The target is a clan AA aspartic protease from Planctomycetales, possibly a single domain of it.

Target sequence: MIGYVDEKLRALVPIRIASPGSYSFQPCWAWVDTAFNGTVVLPRSIAESLQLPMESSADAVLADGTIVAMETFRCQIEWLGGTYETQIVTNEGEYPLLGTMLLSGKCLTIDCVSRNVSIR

Starting nanobody, numbered sequentially along the chain: QVQLVESGGGLVRTGGSLRLSCAASGSIKKIVMWKWYRQAPGLQREWIATIFSDGSTNYASSVEGRFTGSRENEETVYLYLNNLEPEDTAVYYCEVIEKVTAEAYWGQGTQVTVSS

In silico complex, binder last:
Amino acid sequence: MIGYVDEKLRALVPIRIASPGSYSFQPCWAWVDTAFNGTVVLPRSIAESLQLPMESSADAVLADGTIVAMETFRCQIEWLGGTYETQIVTNEGEYPLLGTMLLSGKCLTIDCVSRNVSIR
Amino acid sequence: QVQLVESGGGLVRTGGSLRLSCAASGSIKKIVMWKWYRQAPGLQREWIATIFSDGSTNYASSVEGRFTGSRENEETVYLYLNNLEPEDTAVYYCEVIEKVTAEAYWGQGTQVTVSS
């Protein structure tokens, strides 16, 4: 799979997203985020447009040690020829974030000179 | 509905030049990049050039220095083929990548034939 480095130096790769049980996948760019240890974080707008089912909250620990409940959603992610059913949280970003769980067992190369992003 | 039309192919002698174009029309919102490929008979399709919407370009080593890509406008790019050699004979394809969705669209290809 081939992605690119955009004008803001973000490493973007293509993914496809669907509601659980749907065969209608929506393609989009995802921003690789090696500091995120999950599968993906979706912009709220995408989660809403796909009408992703909300699940119970998951606990998150804030910087001050406070535990809060965060809303999660279920979706399917198509990535590198595989399909993953996963729970995700949302943010207000422009692109989905692609986390390290989807990079496991892969060699990611981000070349800011050629602007190529590749995975093998 | 997106329509891509490559054009500008033809027959040319060794050392000659051609200008290929890739024109996108229809429901295309924004294009992030155009990629040029070629496929010679019996060979796999080969990437040769990328033109980004910001005007930057990348080339395969096999064509660097001889081929030049440029963006005409939001919907059209050119590929200038210079110092053509018989091994450049191929069908040349344009791929357009949409900025928001990463959707790819392909043209039908244009034949380039370089005679000795």

All structures and changes in binding described here are computed, and none has been measured.

Trial 1 puts tryptophan in place of the nanobody's Val32, in CDR1, and tyrosine in place of Ala102, in CDR3. Predicted affinity decreases sharply, and the starting design remains the incumbent. Val32 rests against the target's Tyr4, and Ala102 against its Cys28 and Trp29. With two aromatic rings in these positions, the nanobody cannot be placed reliably on the target. Crowding is a plausible cause, although either change could be responsible.

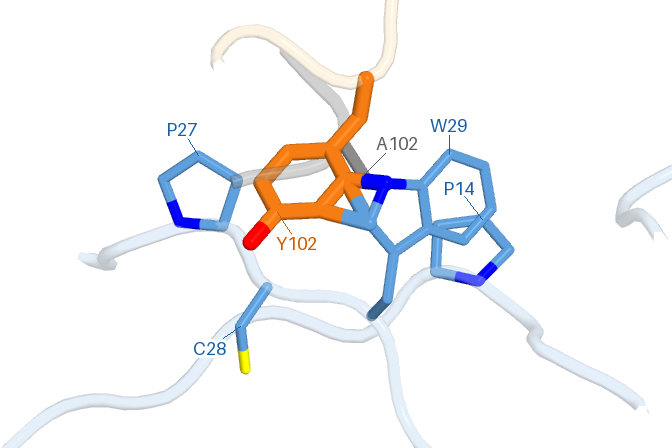
Tyrosine in place of Ala102 near the target's Pro14, Pro27, Cys28 and Trp29, with the old side chain in gray, the new one in orange and target residues in blue. These views use one predicted model apiece and draw its polar contacts as dashes; the description keeps to bonds found in a majority of the models.

Trial 2 introduces threonine in place of Asn58, in CDR2. The change is computed to be favorable, and the variant becomes the incumbent. Like asparagine, threonine lies against the target's Ser114 and hydrogen-bonds to its backbone, but it also packs against the target's Arg115. Elsewhere, the nanobody's Lys35 gains contact with the target's Ile2 and a hydrogen bond to its Asn116, and framework Trp47 meets the target's Ser114. The nanobody's Asp54 loses its salt bridge to Arg115, and Met33 and Glu98 loosen their hold on the target's Trp29. The compact, branched side chain may let the nanobody settle closer to the target's C-terminal segment.

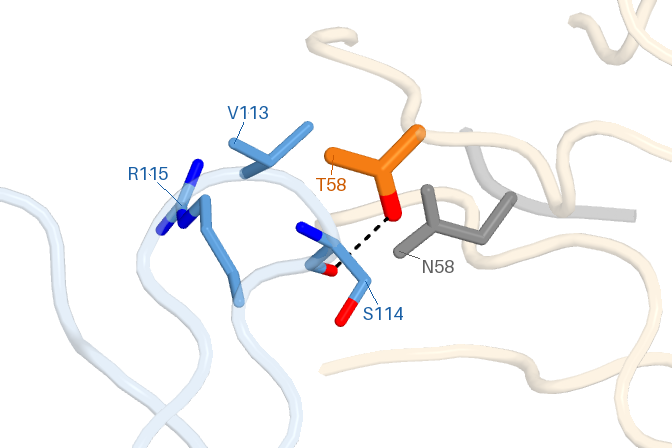
Threonine in place of Asn58, with the target's Val113, Ser114 and Arg115.

Trial 3 combines serine in place of Lys35, in CDR1, with glutamine in place of Lys99, in CDR3. A large decrease in predicted affinity follows, and the incumbent stands. Lys35 reaches the target's Ile2 and Asn116, while Lys99 makes a backbone hydrogen bond to the target's Trp29. The variant has no dependable binding mode. Serine is probably too short to replace the first lysine, but two positive charges disappear together and their effects cannot be separated.

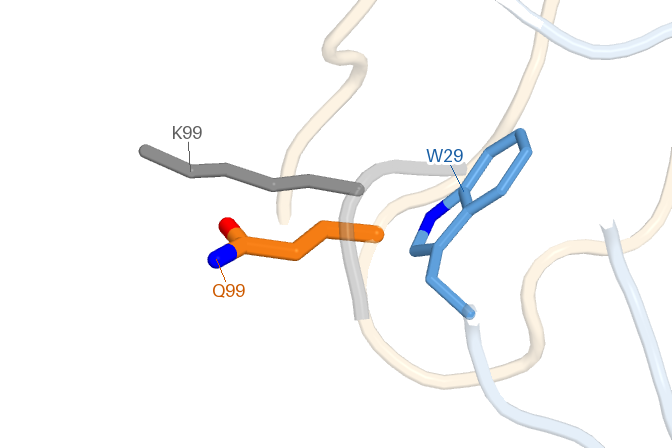
Glutamine in place of Lys99 near the target's Trp29, with the variant laid onto the earlier design's pose.

In trial 4, CDR2 receives tyrosine in place of Phe52 and arginine in place of Ser56. The pair is computed to be strongly unfavorable and is discarded. Phe52 packs against the target's Tyr4 and Arg115, and Ser56 hydrogen-bonds to that same arginine. No well-defined complex emerges for the variant. The added hydroxyl may not fit, and the new arginine may repel the target's.

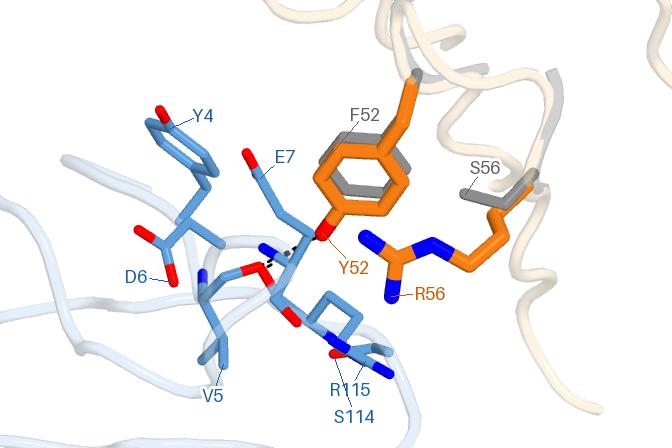
Tyrosine in place of Phe52 and arginine in place of Ser56, with the target's Tyr4 to Glu7, Ser114 and Arg115.

Trial 5 tests aspartate in place of Ser56 together with threonine in place of Glu95, in CDR3. Predicted affinity is essentially unchanged, so neither is kept. Aspartate turns the hydrogen bond with the target's Arg115 into a salt bridge, and the nanobody's Asp54 pairs with Arg115 again. However, Asp54 also comes close to the target's like-charged Glu7, and threonine gives up the faint contact of Glu95 with the target's Ile2. These gains and costs may cancel.

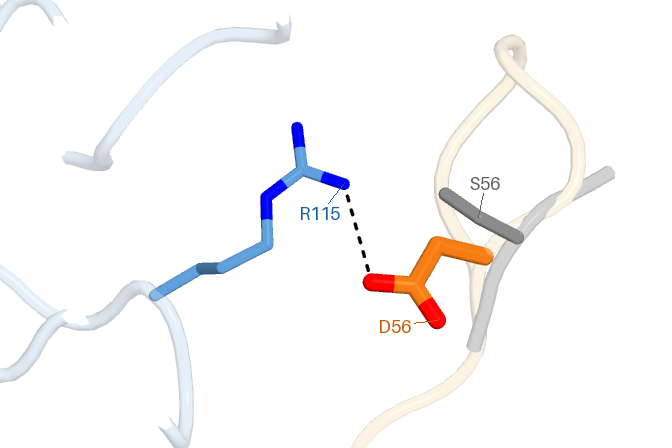
Aspartate in place of Ser56, with the target's Arg115.

Trial 6 alters CDR3, with threonine in place of Lys99 and serine in place of Ala102. Predicted affinity decreases steeply, leaving the incumbent in place. Lys99 bonds through its backbone to the target's Trp29, and the methyl group of Ala102 sits against the target's Pro14 and Trp29. The variant's position on the target is uncertain. A hydroxyl may suit that nonpolar patch poorly, though the missing lysine could equally explain the result.

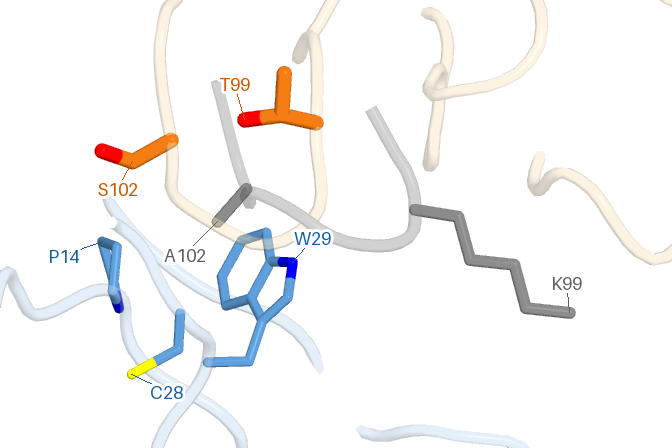
Serine in place of Ala102 and threonine in place of Lys99, with the target's Pro14, Cys28 and Trp29.

Trial 7 examines arginine in place of Ser56 on its own. This is computed to be unfavorable and is not retained. Where serine hydrogen-bonds to the target's Arg115, arginine brings a second positive charge close by, and the nanobody's Lys35 also loses its contacts with the target's Ile2 and Asn116. Repulsion is the likely explanation, consistent with the tolerance of aspartate here. The decrease is smaller than in trial 4, suggesting that Tyr52 adds a cost there.

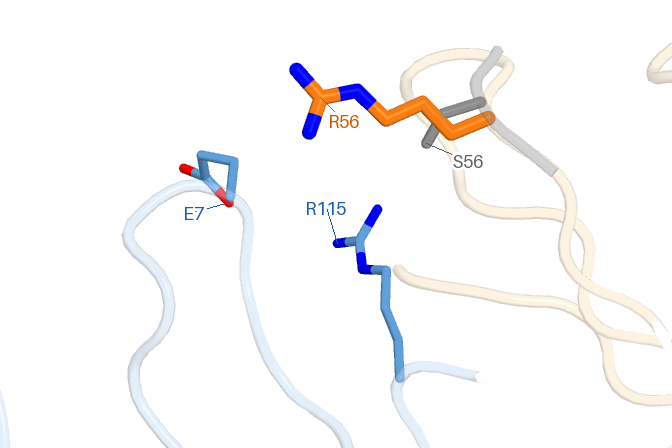
Arginine in place of Ser56, with the target's Glu7 and Arg115.

Trial 8 places glutamate in place of Lys35 and glutamate in place of Thr101, in CDR3. Predicted affinity decreases greatly, and both changes are dropped. In the incumbent, Lys35 engages the target's Ile2 and Asn116, and Thr101 rests on its Pro27. The variant finds no reliable orientation. Charge reversal at position 35 is a reasonable suspect, since glutamate cannot donate hydrogen bonds as lysine does, but this trial does not isolate it.

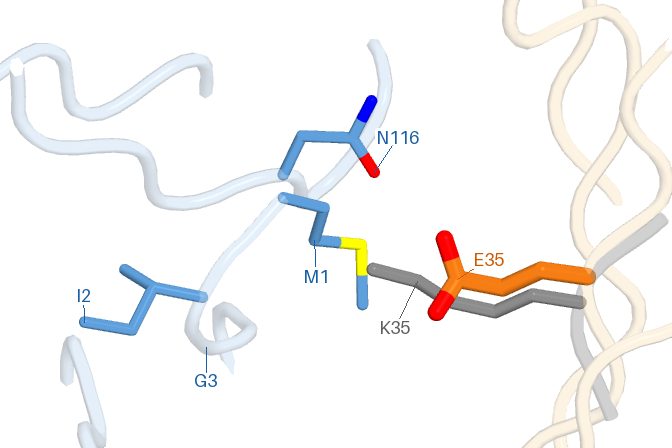
Glutamate in place of Lys35, with the target's Met1, Ile2, Gly3 and Asn116.

Trial 9 pairs histidine in place of Phe52 with tyrosine in place of Ile97, in CDR3. The combination is computed to be unfavorable, and the incumbent holds. Phe52 supplies a nonpolar face to the target's Tyr4 and Arg115, as Ile97 does to its Trp29. Both replacements differ in shape and are more polar, which may spoil this packing, but the modelled complex is too uncertain to show their contacts.

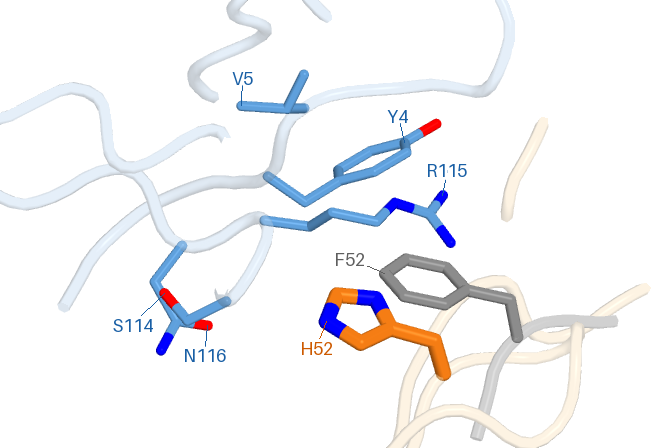
Histidine in place of Phe52, with the target's Tyr4, Val5, Ser114, Arg115 and Asn116.

Trial 10 brings aspartate in place of Glu98 and glutamate in place of Thr101, both in CDR3. Predicted affinity increases, making this the new incumbent. Glu98 only grazes the target's Trp29, whereas Asp98 forms a backbone hydrogen bond to it, and Glu101 touches the target's Pro27 more lightly than threonine does. The whole nanobody shifts. Its Met33 and Lys35 now pack against the target's Arg115, with Lys35 also bonding to that residue's backbone. In exchange, Lys35, Trp47 and Phe52 lose their packing against the target's Ile2, Asn116 and Tyr4, respectively. The benefit may lie in this repositioning and cannot be assigned to either change. That Glu101 is accommodated here points toward Glu35 as the liability in trial 8.

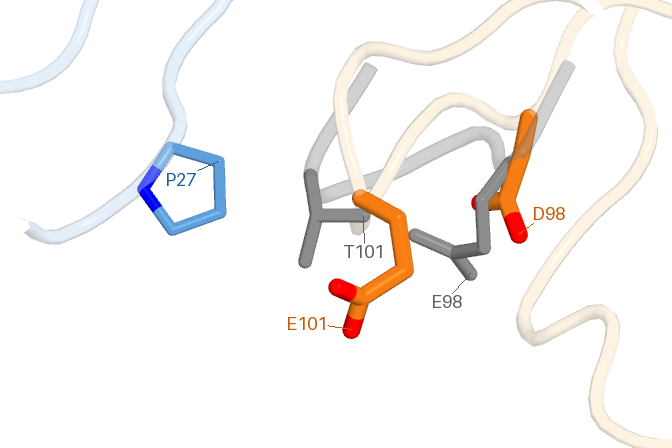
Glutamate in place of Thr101 and aspartate in place of Glu98, with the target's Pro27.

Trial 11 has serine in place of Asp98. Predicted affinity decreases, so aspartate stays. Both residues make the same backbone hydrogen bond to the target's Trp29, and the contacts do not explain the difference. An effect on the shape of CDR3 is possible.

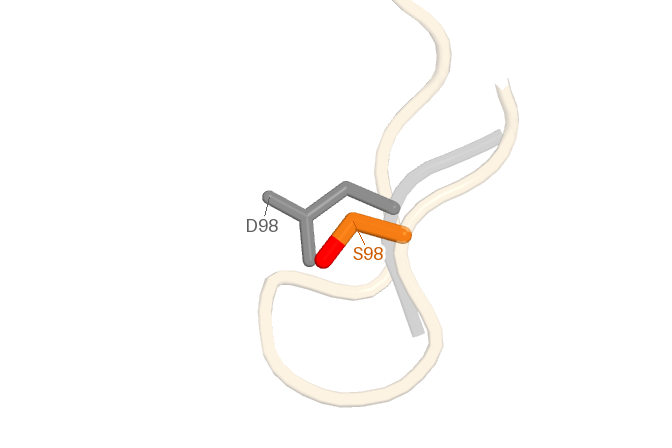
Serine in place of Asp98, with no target residue close enough to be drawn.

Trial 12 tries serine in place of Thr58 and glutamine in place of Glu101. Together they are computed to be neutral, and the incumbent is retained. Position 58 now only brushes the target's Val113, and position 101 its Pro27, with either the old or the new side chains. Such peripheral contacts appear to tolerate conservative changes, and the negative charge at 101 seems dispensable.

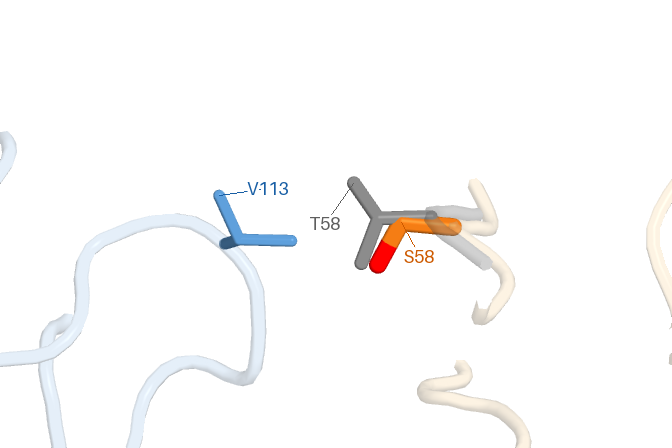
Serine in place of Thr58, with the target's Val113.

Trial 13 installs tryptophan in place of Phe52. The change is computed to be unfavorable and is set aside. Phenylalanine lies against the target's Glu7 and Arg115, and tryptophan against its Asp6 and Arg115. The nanobody's Met33 and Lys35 stop packing on Arg115, with Lys35 packing on the target's Asn116 instead. In CDR3, Lys99 trades a salt bridge with the target's Glu94 for a hydrogen bond to its Tyr95. The larger ring seems to disturb the fit around Arg115.

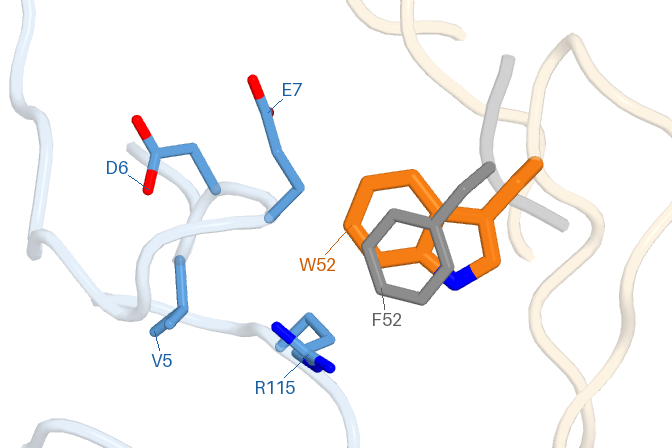
Tryptophan in place of Phe52, with the target's Val5, Asp6, Glu7 and Arg115.

Trial 14 gives CDR3 tryptophan in place of Lys99 and tryptophan in place of Glu103. Predicted affinity decreases by a wide margin, and the variant is rejected. Besides its backbone bond to the target's Trp29, Lys99 pairs with the target's Glu94 and lies along its Tyr95, while Glu103 scarcely reaches Trp29. No trustworthy arrangement is found for the variant. Tryptophan cannot form the salt bridge, and the bulk of either new ring may also interfere.

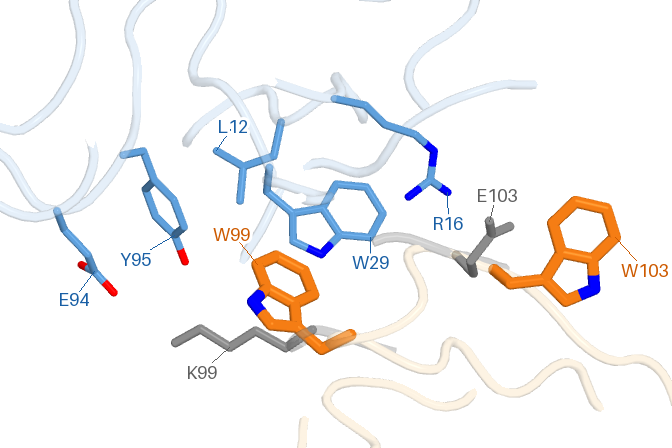
Tryptophan in place of both Lys99 and Glu103, with the target's Leu12, Arg16, Trp29, Glu94 and Tyr95.

Trial 15 uses valine in place of Glu103. Predicted affinity holds steady, and glutamate is kept. Either side chain makes only glancing contact with the target's Trp29, and the loss of packing between the nanobody's Phe52 and the target's Glu7 has no evident cost. Position 103 appears to contribute little in this design.

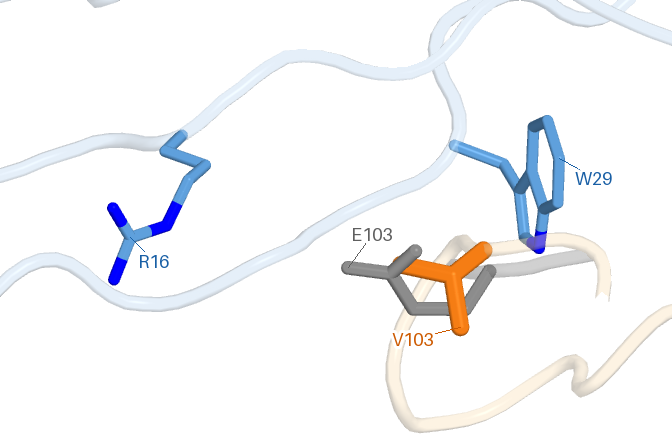
Valine in place of Glu103, with the target's Arg16 and Trp29.

Trial 16 joins valine in place of Thr58 with arginine in place of Lys99. The result is computed to be highly unfavorable, and the incumbent is unchanged. Valine lacks threonine's hydroxyl and touches the target's Val113 and Arg115 only lightly. Arginine preserves the backbone bond to the target's Trp29 but loses the contacts with its Glu94 and Tyr95. Positive charge alone may therefore be insufficient at position 99, although valine could share the responsibility.

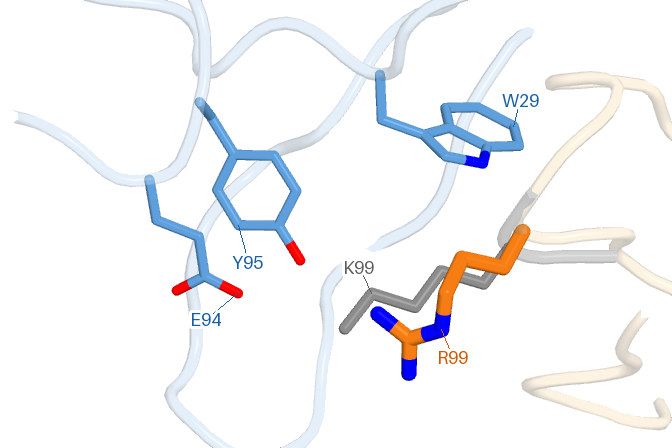
Arginine in place of Lys99, with the target's Trp29, Glu94 and Tyr95.

Trial 17 sets arginine in place of Lys35 and leucine in place of Glu95. Predicted affinity increases, and the variant takes over as the incumbent. Arginine retains lysine's hydrogen bonds to the target's Asn116 and Arg115 backbone, adds one to the backbone of its Gly3, and packs against Asn116 instead of Arg115. Leucine meets the target's Ile2, whereas glutamate lies against its Met1. The nanobody's Glu101 and Ala102 gain backbone hydrogen bonds to the target's Arg16, and Ala102 packs on its Pro14. Meanwhile, the nanobody's Tyr37 and Asp98 lose hydrogen bonds to the target's Asn116 and Trp29, respectively, and Phe52 leaves the target's Glu7. Arginine's several donors plausibly help it bridge two strands, and leucine suits a nonpolar neighbor, but neither change is tested alone.

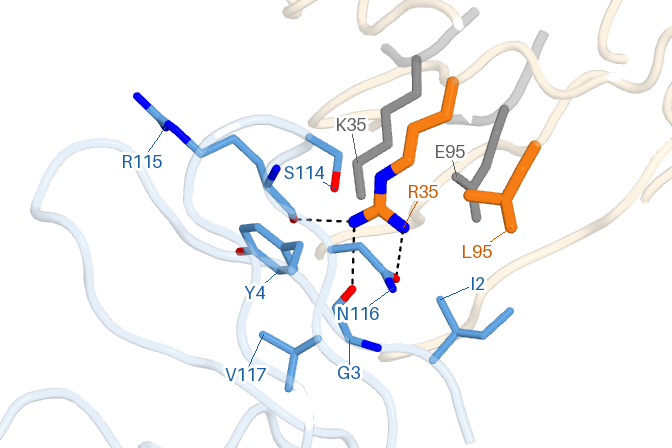
Arginine in place of Lys35 and leucine in place of Glu95, with the target's Ile2, Gly3, Tyr4 and Ser114 to Val117.

This variant is the best overall, carrying Arg35, Thr58, Leu95, Asp98 and Glu101. Its predicted affinity is far higher than that of the starting design, and its interface is modelled with confidence.

Final sequence: QVQLVESGGGLVRTGGSLRLSCAASGSIKKIVMWRWYRQAPGLQREWIATIFSDGSTTYASSVEGRFTGSRENEETVYLYLNNLEPEDTAVYYCLVIDKVEAEAYWGQGTQVTVSS

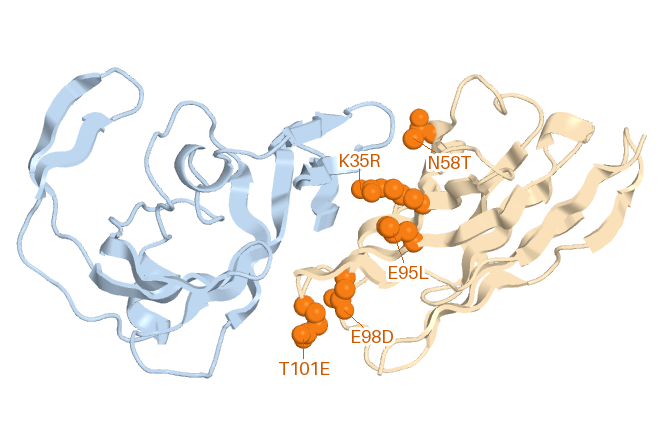
The final complex, with the target in pale blue, the nanobody in pale orange and side chains that differ from the start as orange spheres.

The predictions favor a binder that covers the target's exposed strands with nonpolar side chains and hydrogen-bonds to their backbone. The nanobody's Val32, Met33 and Ile97 cover the target's Tyr4, while Leu95, Ala104 and Trp106 surround its Ile2. A long, positive hydrogen-bond donor suits position 35, with arginine linking the target's Gly3, Arg115 and Asn116. Along the target's Val113 to Arg115, the nanobody's Trp47, Thr50 and Phe52 complete the fit, and a small hydroxyl side chain serves at nearby position 58. In CDR3, Ile97 and Lys99 engage the target's Trp29, Lys99 also bonds to its Tyr95, and the small Ala102 nestles among its Pro14, Pro27, Cys28 and Trp29. Aspartate is preferred to serine at 98. Positions 101 and 103 look more permissive, although both contact the target's Arg16 in the final design.

The predictions argue against arginine at 56, beside the target's Arg115, and against tryptophan at 52. They also caution against other replacements of Phe52, short or acidic residues at 35, replacement of Lys99, and larger side chains at 32, 97 or 102, though these warnings rest only on paired changes.